Design review of an antibody Fv against Enterococcus phosphoglycerate mutase

The target is the 2,3-diphosphoglycerate-dependent phosphoglycerate mutase from Enterococcus.

Target sequence: MKKKIYLLRHGETTYNRKGIYQGILDSPLTEVGKQQAQTNGFLLKRKLIAVADQEIMFVSSPLERALQSSALIQKILNRNSLTLITDERLKEVNIGRWNGKNKEQIQQVHPTIDCDAFNWYFNSPDGESLFEVKERCNDFIRDLTEIEAEHVIIMAHGLFGRVFRGCLLNLSNEELLRLDVPQTGFFMIEKQHVLFITNQFDDF

Starting Fv, with each chain numbered sequentially: VH: QVQLQQSAAELARPGASVKMSCKASGYDFTDYFIHWIKQRPGQGLEWIGYIDTSDGYTEYNQKFRDKTTLTADKSSSTAYMQLSSLTSEDSAVYYCARLNRLIQTLDYWGQGTLVTVSA VL: QAVVTQESALTTSPGETVTLTCRSSTGAITTGDYANWVQEKPDHLFTGLIGGTRYKLPGVPARFSGSLIGDKAALTITGAQTEDEAIYFCALATNFRFVFGGGTKLTVL

This is the structural model for those sequences.
Amino acid sequence: MKKKIYLLRHGETTYNRKGIYQGILDSPLTEVGKQQAQTNGFLLKRKLIAVADQEIMFVSSPLERALQSSALIQKILNRNSLTLITDERLKEVNIGRWNGKNKEQIQQVHPTIDCDAFNWYFNSPDGESLFEVKERCNDFIRDLTEIEAEHVIIMAHGLFGRVFRGCLLNLSNEELLRLDVPQTGFFMIEKQHVLFITNQFDDF
Amino acid sequence: QVQLQQSAAELARPGASVKMSCKASGYDFTDYFIHWIKQRPGQGLEWIGYIDTSDGYTEYNQKFRDKTTLTADKSSSTAYMQLSSLTSEDSAVYYCARLNRLIQTLDYWGQGTLVTVSA
Amino acid sequence: QAVVTQESALTTSPGETVTLTCRSSTGAITTGDYANWVQEKPDHLFTGLIGGTRYKLPGVPARFSGSLIGDKAALTITGAQTEDEAIYFCALATNFRFVFGGGTKLTVL
Repeated sequence: MKKKIYLLRHGETTYNRKGIYQGILDSPLTEVGKQQAQTNGFLLKRKLIAVADQEIMFVSSPLERALQSSALIQKILNRNSLTLITDERLKEVNIGRWNGKNKEQIQQVHPTIDCDAFNWYFNSPDGESLFEVKERCNDFIRDLTEIEAEHVIIMAHGLFGRVFRGCLLNLSNEELLRLDVPQTGFFMIEKQHVLFITNQFDDF
Repeated sequence: QVQLQQSAAELARPGASVKMSCKASGYDFTDYFIHWIKQRPGQGLEWIGYIDTSDGYTEYNQKFRDKTTLTADKSSSTAYMQLSSLTSEDSAVYYCARLNRLIQTLDYWGQGTLVTVSA
Repeated sequence: QAVVTQESALTTSPGETVTLTCRSSTGAITTGDYANWVQEKPDHLFTGLIGGTRYKLPGVPARFSGSLIGDKAALTITGAQTEDEAIYFCALATNFRFVFGGGTKLTVL
């Protein structure tokens, strides 16, 4: 893919702060979460300063925490023609019965679960499999390649963001599941090259 | 190159049924929904419904729900639409088209199948 | 159900800029309506041009652009050419369900 992708995770939520696993459940952004989204907005603004609006696509998960983060970023970008598209395929991994639970609550019901395993999120009986998440991720990527946009901002989630990078970079399941999921900073991806942007001076 | 090749024109009597086909080539058939659209002479376009070619799930415009049946055959990369209980109002050109889900638009269209219903 | 309305016909000349519009009976068109534009040329030749309000499909000439203008969706052809003479349909989409406008016949002198 010759497009330049800007992969973001939504800002911190109240459930993130409490160690509660959200999956498809929503909670509001914290004040720190709003600041994280705004910081990412300013960094994006600088990376896109020479890019025309018609070359940019902004796609977000439809989950409220992603929409709130995207709205803050849109204000900072302040580009009249740049509109937000939502896509269900960008949702966080559905973790089934573990939605809204913390680690201790899950261990009480499932004492044999190895919560230190890199793939433990996919052990939920009612949740999505890694295969299913990869399928919707690859479906999204395929549609994206059929559109005239050279710069793509993607607002998504922690687990999904791991799978997305894994699909683009052809990583093994173990490799992608070990990837970091920061809320401040974002990944800039072009072809097989990935750069983590945390300040205005980061560049390929 | 993406192509949707539709079956030949149909001539039918009132009350009969017709089944038309839409054969996909140039891409993986199960990766895209197929939509069906009706155009009567001198009139605009009416959306009929779609089929998810990967699992057979269908959605219909309520106007056509009792009139139409959409199916797909993965092994032949072919989508089908059956019209039942034909009337003169069913005389039209019918198109299949492929969906880009990201921007919700029909990017490639078939050439159309003319259905003529006459007594 | 929404009614999607377009100009019935427009005339332009080669090199001119022309804008086709699309209106919904249910209110202002937003990005959540995924306005899209399809071209019909003679002998029922349909080609998708634009979806998601403004995103062009591959191979669509640079002179075509999509936007929202006030309450309406718009297709603008900057520097119209004689081969642009066609019928242009607007459609609105929600959850992959489409409502088409009546089409605008564009004549290029």

All structures here are computed, and every gain, loss or neutral effect is an estimate that has not been measured.

In the first trial, light-chain K56V, in CDR-L2, is predicted to impair binding severely. The lysine makes a backbone-to-backbone hydrogen bond with E148, in a target loop. Valine keeps that bond and adds packing on E148, but light-chain Y34 loses its packing on target I85 and its hydrogen bond to the backbone of target T86. Removing a positive charge beside a glutamate may be part of the cost, although no salt bridge is seen there and the contacts do not fully explain so large a drop. The starting design remains the incumbent.

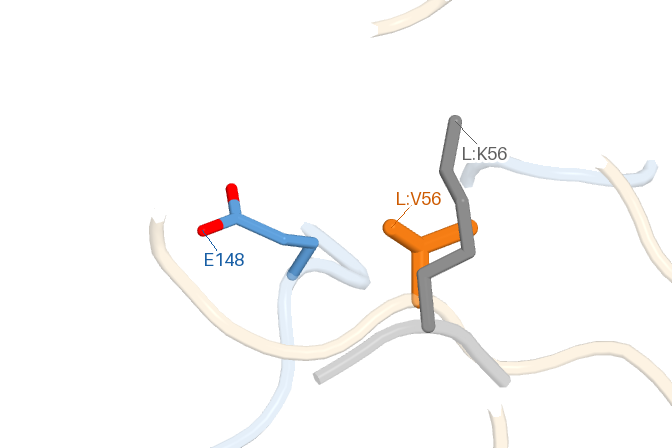
Light-chain K56V beside target E148, with the old side chain in gray, the new one in orange and the target in blue. Here and below, any dashes link polar atoms that lie close in one sampled model; a bond that most other predictions lack is treated as absent in the text.

Following heavy-chain F33W, in CDR-H1, the target is expected to be bound better than by the incumbent. Neither phenylalanine nor tryptophan makes a steady contact with the target, so the interface offers no direct explanation. The larger ring may support the neighbouring binding loops from within the antibody. F33W is carried forward in the new incumbent.

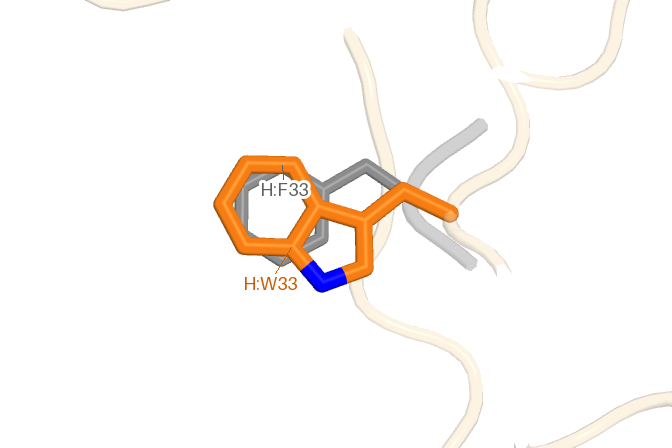
Heavy-chain F33W, with no target residue near enough to draw.

The binder bearing heavy-chain N100L, in CDR-H3, is modelled to engage the target about as tightly as the incumbent does. Asparagine hydrogen-bonds to the backbone of target D143 and packs on D143 and I147, where a helix gives way to a loop. Leucine cannot make that bond, and it packs on D143 and E146 instead. Meanwhile, light-chain Y55 gains packing on target A149, and light-chain Y34 loses its bond to target T86. The new packing seems to offset the lost polar contacts, and the incumbent keeps N100.

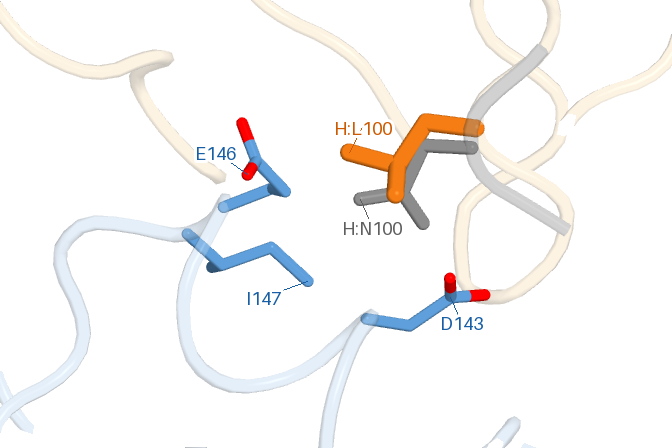
Heavy-chain N100L with target D143, E146 and I147.

Where light-chain L57N is made, in CDR-L2, predicted affinity slips. Leucine only grazes target E146 and E148, and the same is true of asparagine. With the contacts unchanged, the cause may lie inside the antibody, where a hydrophobic side chain could help to seat this loop and a small polar one would do so less well. The mutation is dropped.

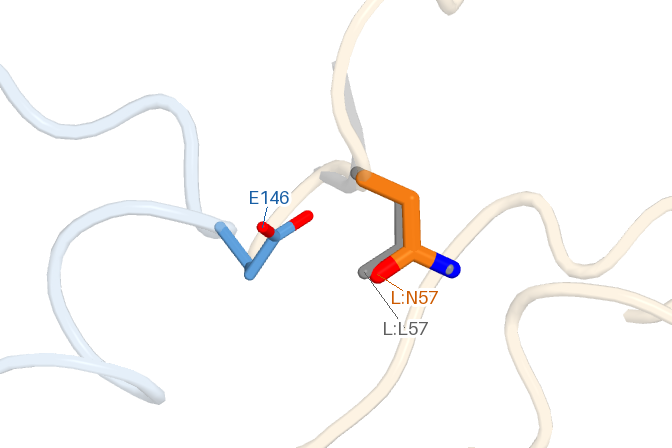
Light-chain L57N near target E146.

Light-chain L57Y, at the same position, also appears in the model to impair binding. Tyrosine packs on target E146, which leucine hardly reaches, and heavy-chain Y32 gains a hydrogen bond to that glutamate. The added contact does not translate into a better design. Since a small amide and a large aromatic both fall short, leucine's particular size and shape probably suit the local structure, and L57 stays.

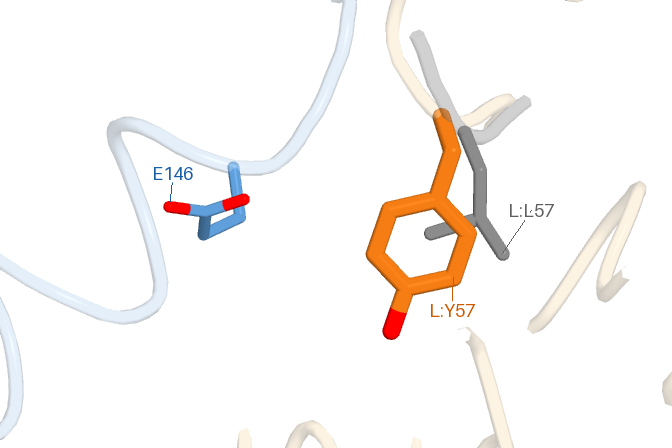
Light-chain L57Y near target E146.

Following heavy-chain L102F, in CDR-H3, the target is predicted to be bound far worse than by the incumbent. Leucine sits between strand residues M57, V59 and D87, helix residues F140, D143 and L144, and loop residue I147 of the target, while its backbone hydrogen-bonds to D143. The phenylalanine variant yields no reliable bound structure, so its contacts cannot be described. A likely reading is that this largely hydrophobic pocket fits a branched aliphatic side chain and cannot accommodate a bigger, rigid ring. The incumbent stands.

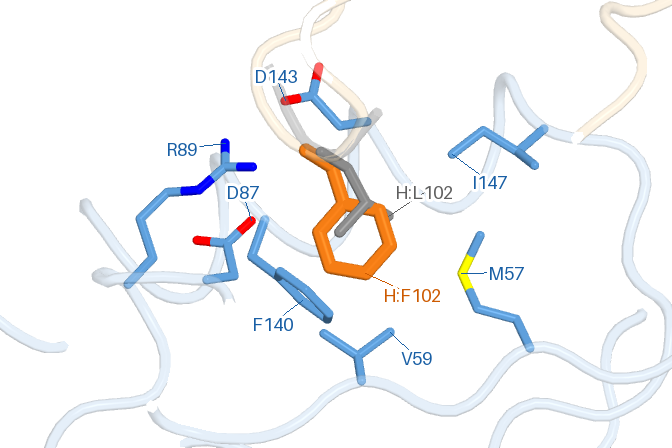
Heavy-chain L102F laid onto the incumbent's pose, with target M57, V59, D87, R89, F140, D143 and I147.

With heavy-chain N100Q, the binder is computed to hold the target about as tightly as the incumbent does. Glutamine keeps asparagine's bond to the backbone of target D143 and its packing on D143 and I147, and the longer side chain also hydrogen-bonds to E146. Heavy-chain D31 gains a backbone hydrogen bond to target R142, and heavy-chain Y32 bonds to E146, but light-chain K56 loses its backbone bond with target E148. Gains on the helix seem to be balanced by the loss on the adjoining loop, and the mutation is not adopted.

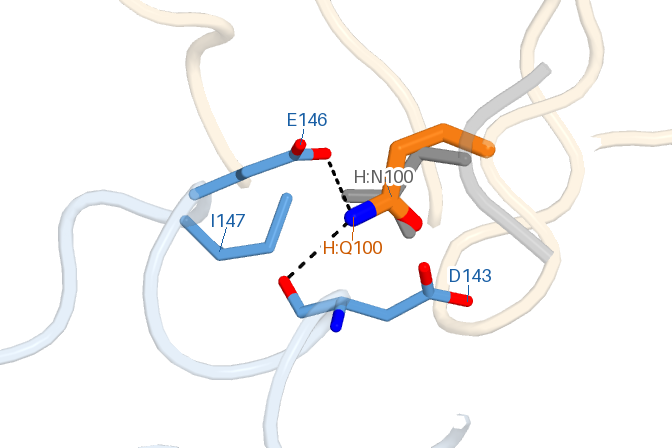
Heavy-chain N100Q with target D143, E146 and I147.

Where heavy-chain N100R is made, predicted affinity falls steeply. Arginine might seem a natural partner for target D143 and E146, yet the model cannot place this variant on the target with confidence. Asparagine, leucine and glutamine all fit here, which suggests room for a neutral side chain of moderate size. Arginine may be too long, or may concentrate too much positive charge in a loop that already carries heavy-chain R98 and R101. N100 is retained.

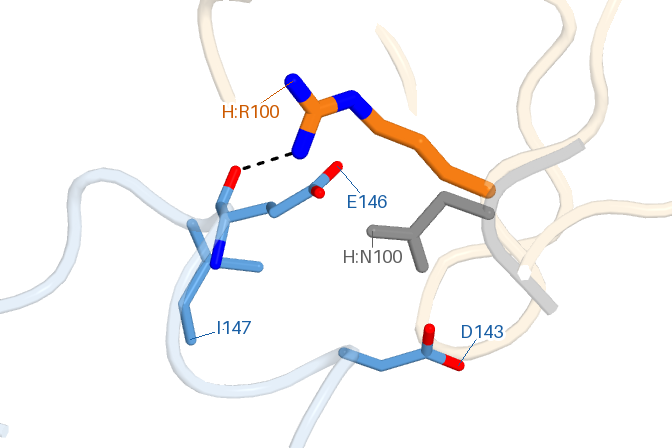
Heavy-chain N100R with target D143, E146 and I147.

Heavy-chain R101K, in CDR-H3, appears to improve predicted binding. Arginine forms a salt bridge with target D139 and a backbone hydrogen bond to D143, and it packs on D139 and on R89, whose positive charge lies close to its own. Lysine keeps the salt bridge, the backbone bond and the contact with R89, giving up only the packing on D139. The like charges remain close, so the contacts do not clearly account for the gain. Perhaps the smaller ammonium group is easier to accommodate beside R89 than a broad guanidinium. R101K joins F33W in the incumbent.

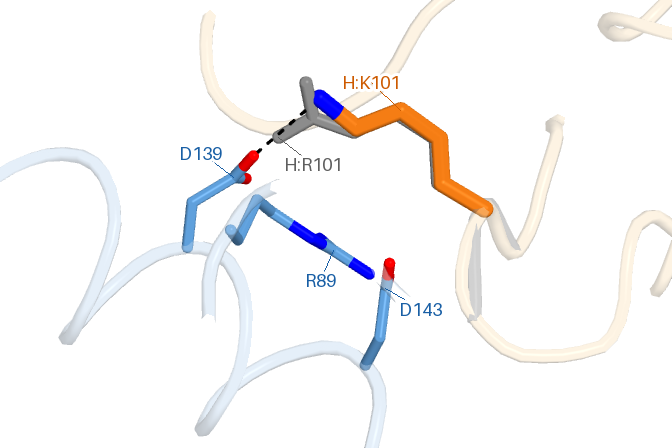
Heavy-chain R101K with target R89, D139 and D143.

Following light-chain R54S, in CDR-L2, the target is expected to be bound about as well as by the incumbent. Arginine reaches the backbones of target D53, I56 and S81 with hydrogen bonds, whereas the short serine bonds to T83. Light-chain Y34 gains packing on target I85 and a hydrogen bond to T86, and light-chain Y55 bonds to the backbone of target F58. At the same time, target I147 loses its packing with heavy-chain N100 and L102 and with light-chain Y55. The binder seems to shift toward the target's strands in a roughly even trade, and R54 stays.

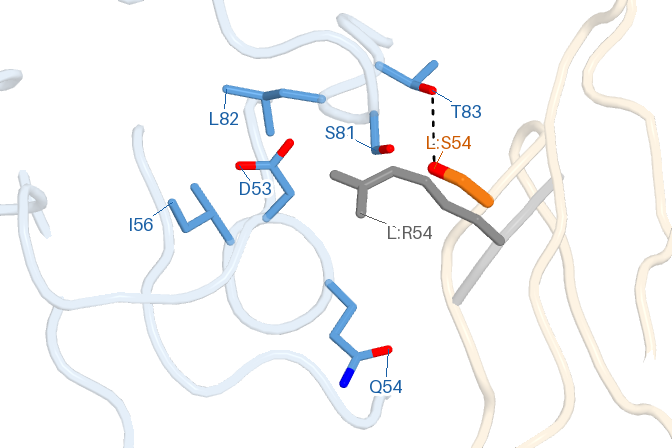
Light-chain R54S with target D53, Q54, I56, S81, L82 and T83.

The binder bearing heavy-chain L102Q is predicted to engage the target far less tightly than the incumbent does. No dependable pose emerges to compare with leucine's seat among target M57, V59, F140, L144 and I147. Glutamine is flexible and not much larger than leucine, so polarity is the likelier problem. Burying an amide among these hydrophobic side chains would strip it of water with little in return. The mutation is set aside.

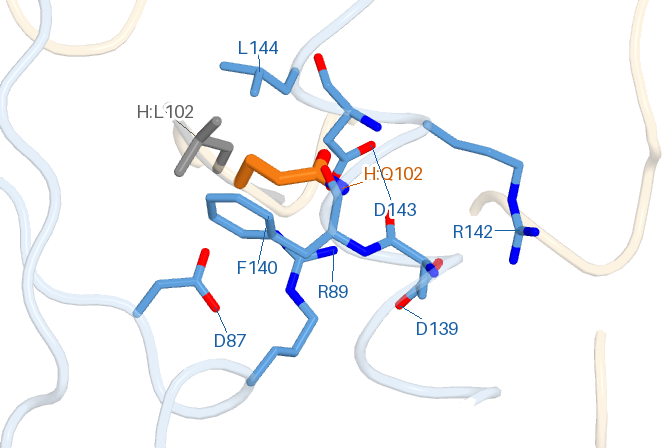
Heavy-chain L102Q laid onto the incumbent's pose, with target D87, R89, D139, F140, R142, D143 and L144.

Where heavy-chain T53P is made, in CDR-H2, computed affinity is essentially preserved. Neither residue keeps up any contact with the target. Proline restricts the backbone, but this loop apparently tolerates the constraint without benefiting from it. The incumbent is unchanged.

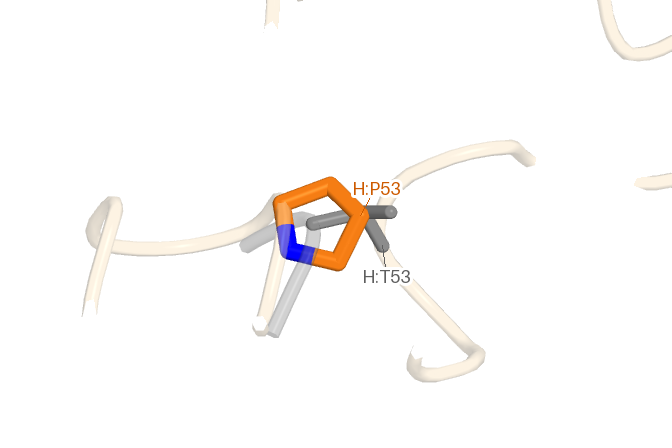
Heavy-chain T53P, with no target residue near enough to draw.

Light-chain Y55P, in CDR-L2, is predicted to weaken binding. The tyrosine ring spans a hydrophobic patch formed by target M57, I85 and I147, and proline reaches only M57. Next door, light-chain R54 loses its bond to the backbone of target I56 and gains packing on S81. The reduced coverage of the patch probably explains the decline, perhaps together with a change in the loop's shape. Y55 is kept.

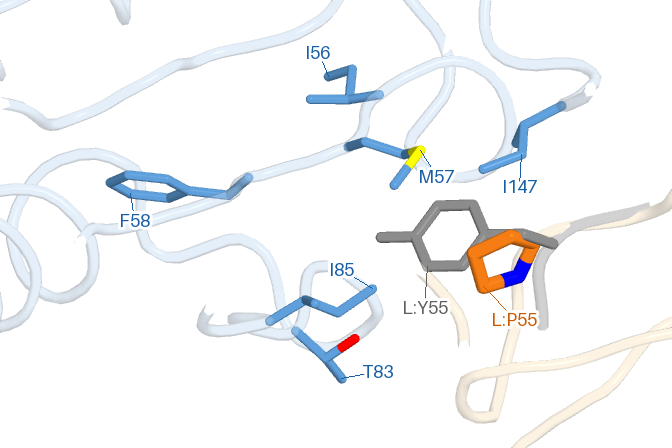
Light-chain Y55P with target I56, M57, F58, T83, I85 and I147.

Following heavy-chain D107N, in CDR-H3, the target is expected to be bound better than by the incumbent. Aspartate places its negative charge close to target E146, at the end of the helix. Asparagine has nearly the same shape, carries no charge and hydrogen-bonds to that glutamate. Turning a repulsion into a favorable contact is the most plausible source of the gain. D107N is carried forward with F33W and R101K.

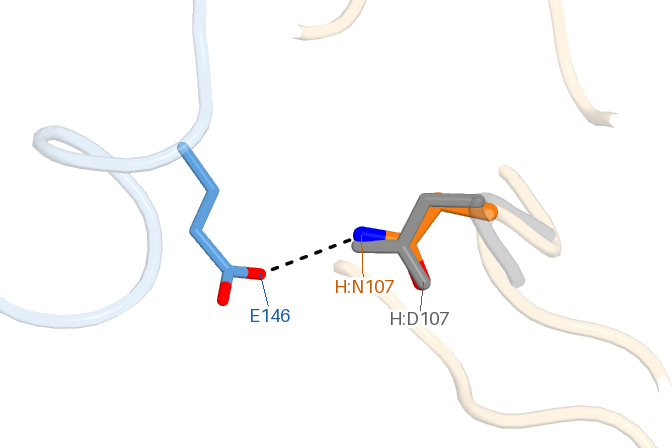
Heavy-chain D107N beside target E146.

The binder bearing light-chain Y34F, in CDR-L1, is modelled to engage the target about as tightly as the incumbent does. Tyrosine hydrogen-bonds to the backbone of target T86, in a strand. Phenylalanine lacks the hydroxyl and packs on the neighbouring I85 instead. Either contact seems to serve, consistent with the loss of the same bond at no net cost in the N100L trial. The incumbent keeps Y34.

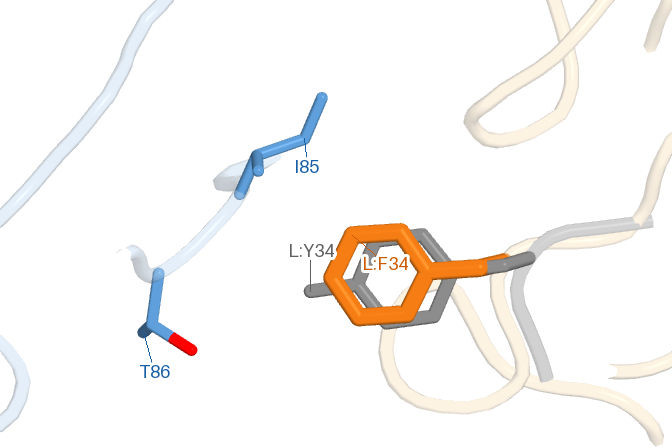
Light-chain Y34F with target I85 and T86.

Where heavy-chain L102N is made, predicted affinity drops sharply. As with phenylalanine and glutamine, the model finds no convincing way to bind. Asparagine is branched like leucine and close to it in size, but its polar amide is a poor substitute against target M57, F140, L144 and I147. Taken together, these variants suggest that the pocket needs both the right shape and a nonpolar surface. L102 remains in place.

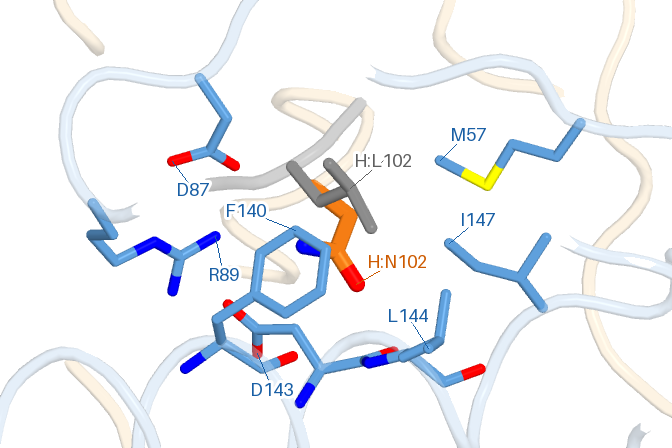
Heavy-chain L102N laid onto the incumbent's pose, with target M57, D87, R89, F140, D143, L144 and I147.

Heavy-chain D28T, in CDR-H1, appears to have no real effect on predicted binding. Neither aspartate nor threonine is in steady contact with the target. Unlike D107N, this mutation removes a negative charge that has no close partner across the interface, which may be why it makes so little difference. It is not carried forward.

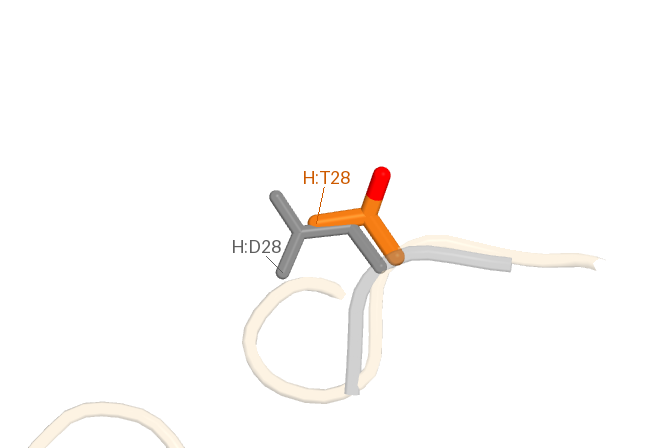
Heavy-chain D28T, with no target residue near enough to draw.

The best design overall is heavy-chain F33W/R101K/D107N with the starting light chain. It is predicted to bind far better than the starting Fv, and its interface is modelled with confidence.

Final Fv: VH: QVQLQQSAAELARPGASVKMSCKASGYDFTDYWIHWIKQRPGQGLEWIGYIDTSDGYTEYNQKFRDKTTLTADKSSSTAYMQLSSLTSEDSAVYYCARLNKLIQTLNYWGQGTLVTVSA VL: QAVVTQESALTTSPGETVTLTCRSSTGAITTGDYANWVQEKPDHLFTGLIGGTRYKLPGVPARFSGSLIGDKAALTITGAQTEDEAIYFCALATNFRFVFGGGTKLTVL

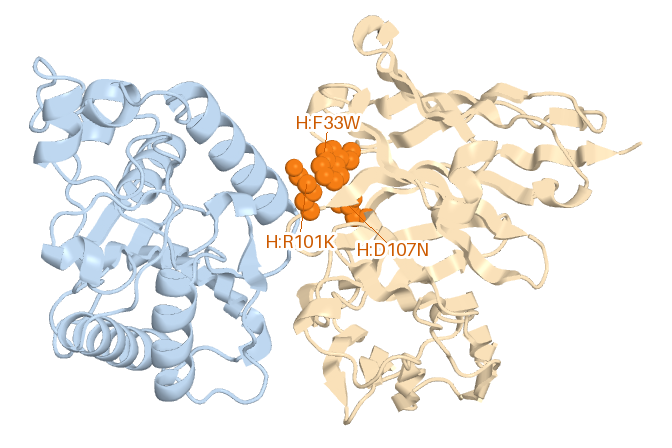
The final complex, with the target in pale blue, the binder in pale orange and the side chains that differ from the start as orange spheres.

Against this target, the predictions favor a leucine at heavy-chain 102, filling the pocket lined by M57, V59, F140, L144 and I147, with aromatic and amide replacements best avoided. Around it, heavy-chain I103 packs on target I147, and light-chain 55 is better served by tyrosine's broad ring than by proline over target M57, I85 and I147.

Along the target helix, the preferred design matches charges individually. Heavy-chain D31 pairs with target R142, heavy-chain R98 with target E146, and heavy-chain 101, better as lysine than arginine, with target D139. Heavy-chain 107 favors a neutral hydrogen-bond donor over an acid facing E146. Added positive charge is not automatically useful, since heavy-chain 100 accepts asparagine, glutamine or leucine but not arginine.

The predictions also favor keeping light-chain K56 and L57 and placing tryptophan at heavy-chain 33, though direct contacts explain these preferences poorly. There is more freedom at light-chain 34 and 54, where one contact can be traded for another, and at heavy-chain 28 and 53, which make no steady contact with the target.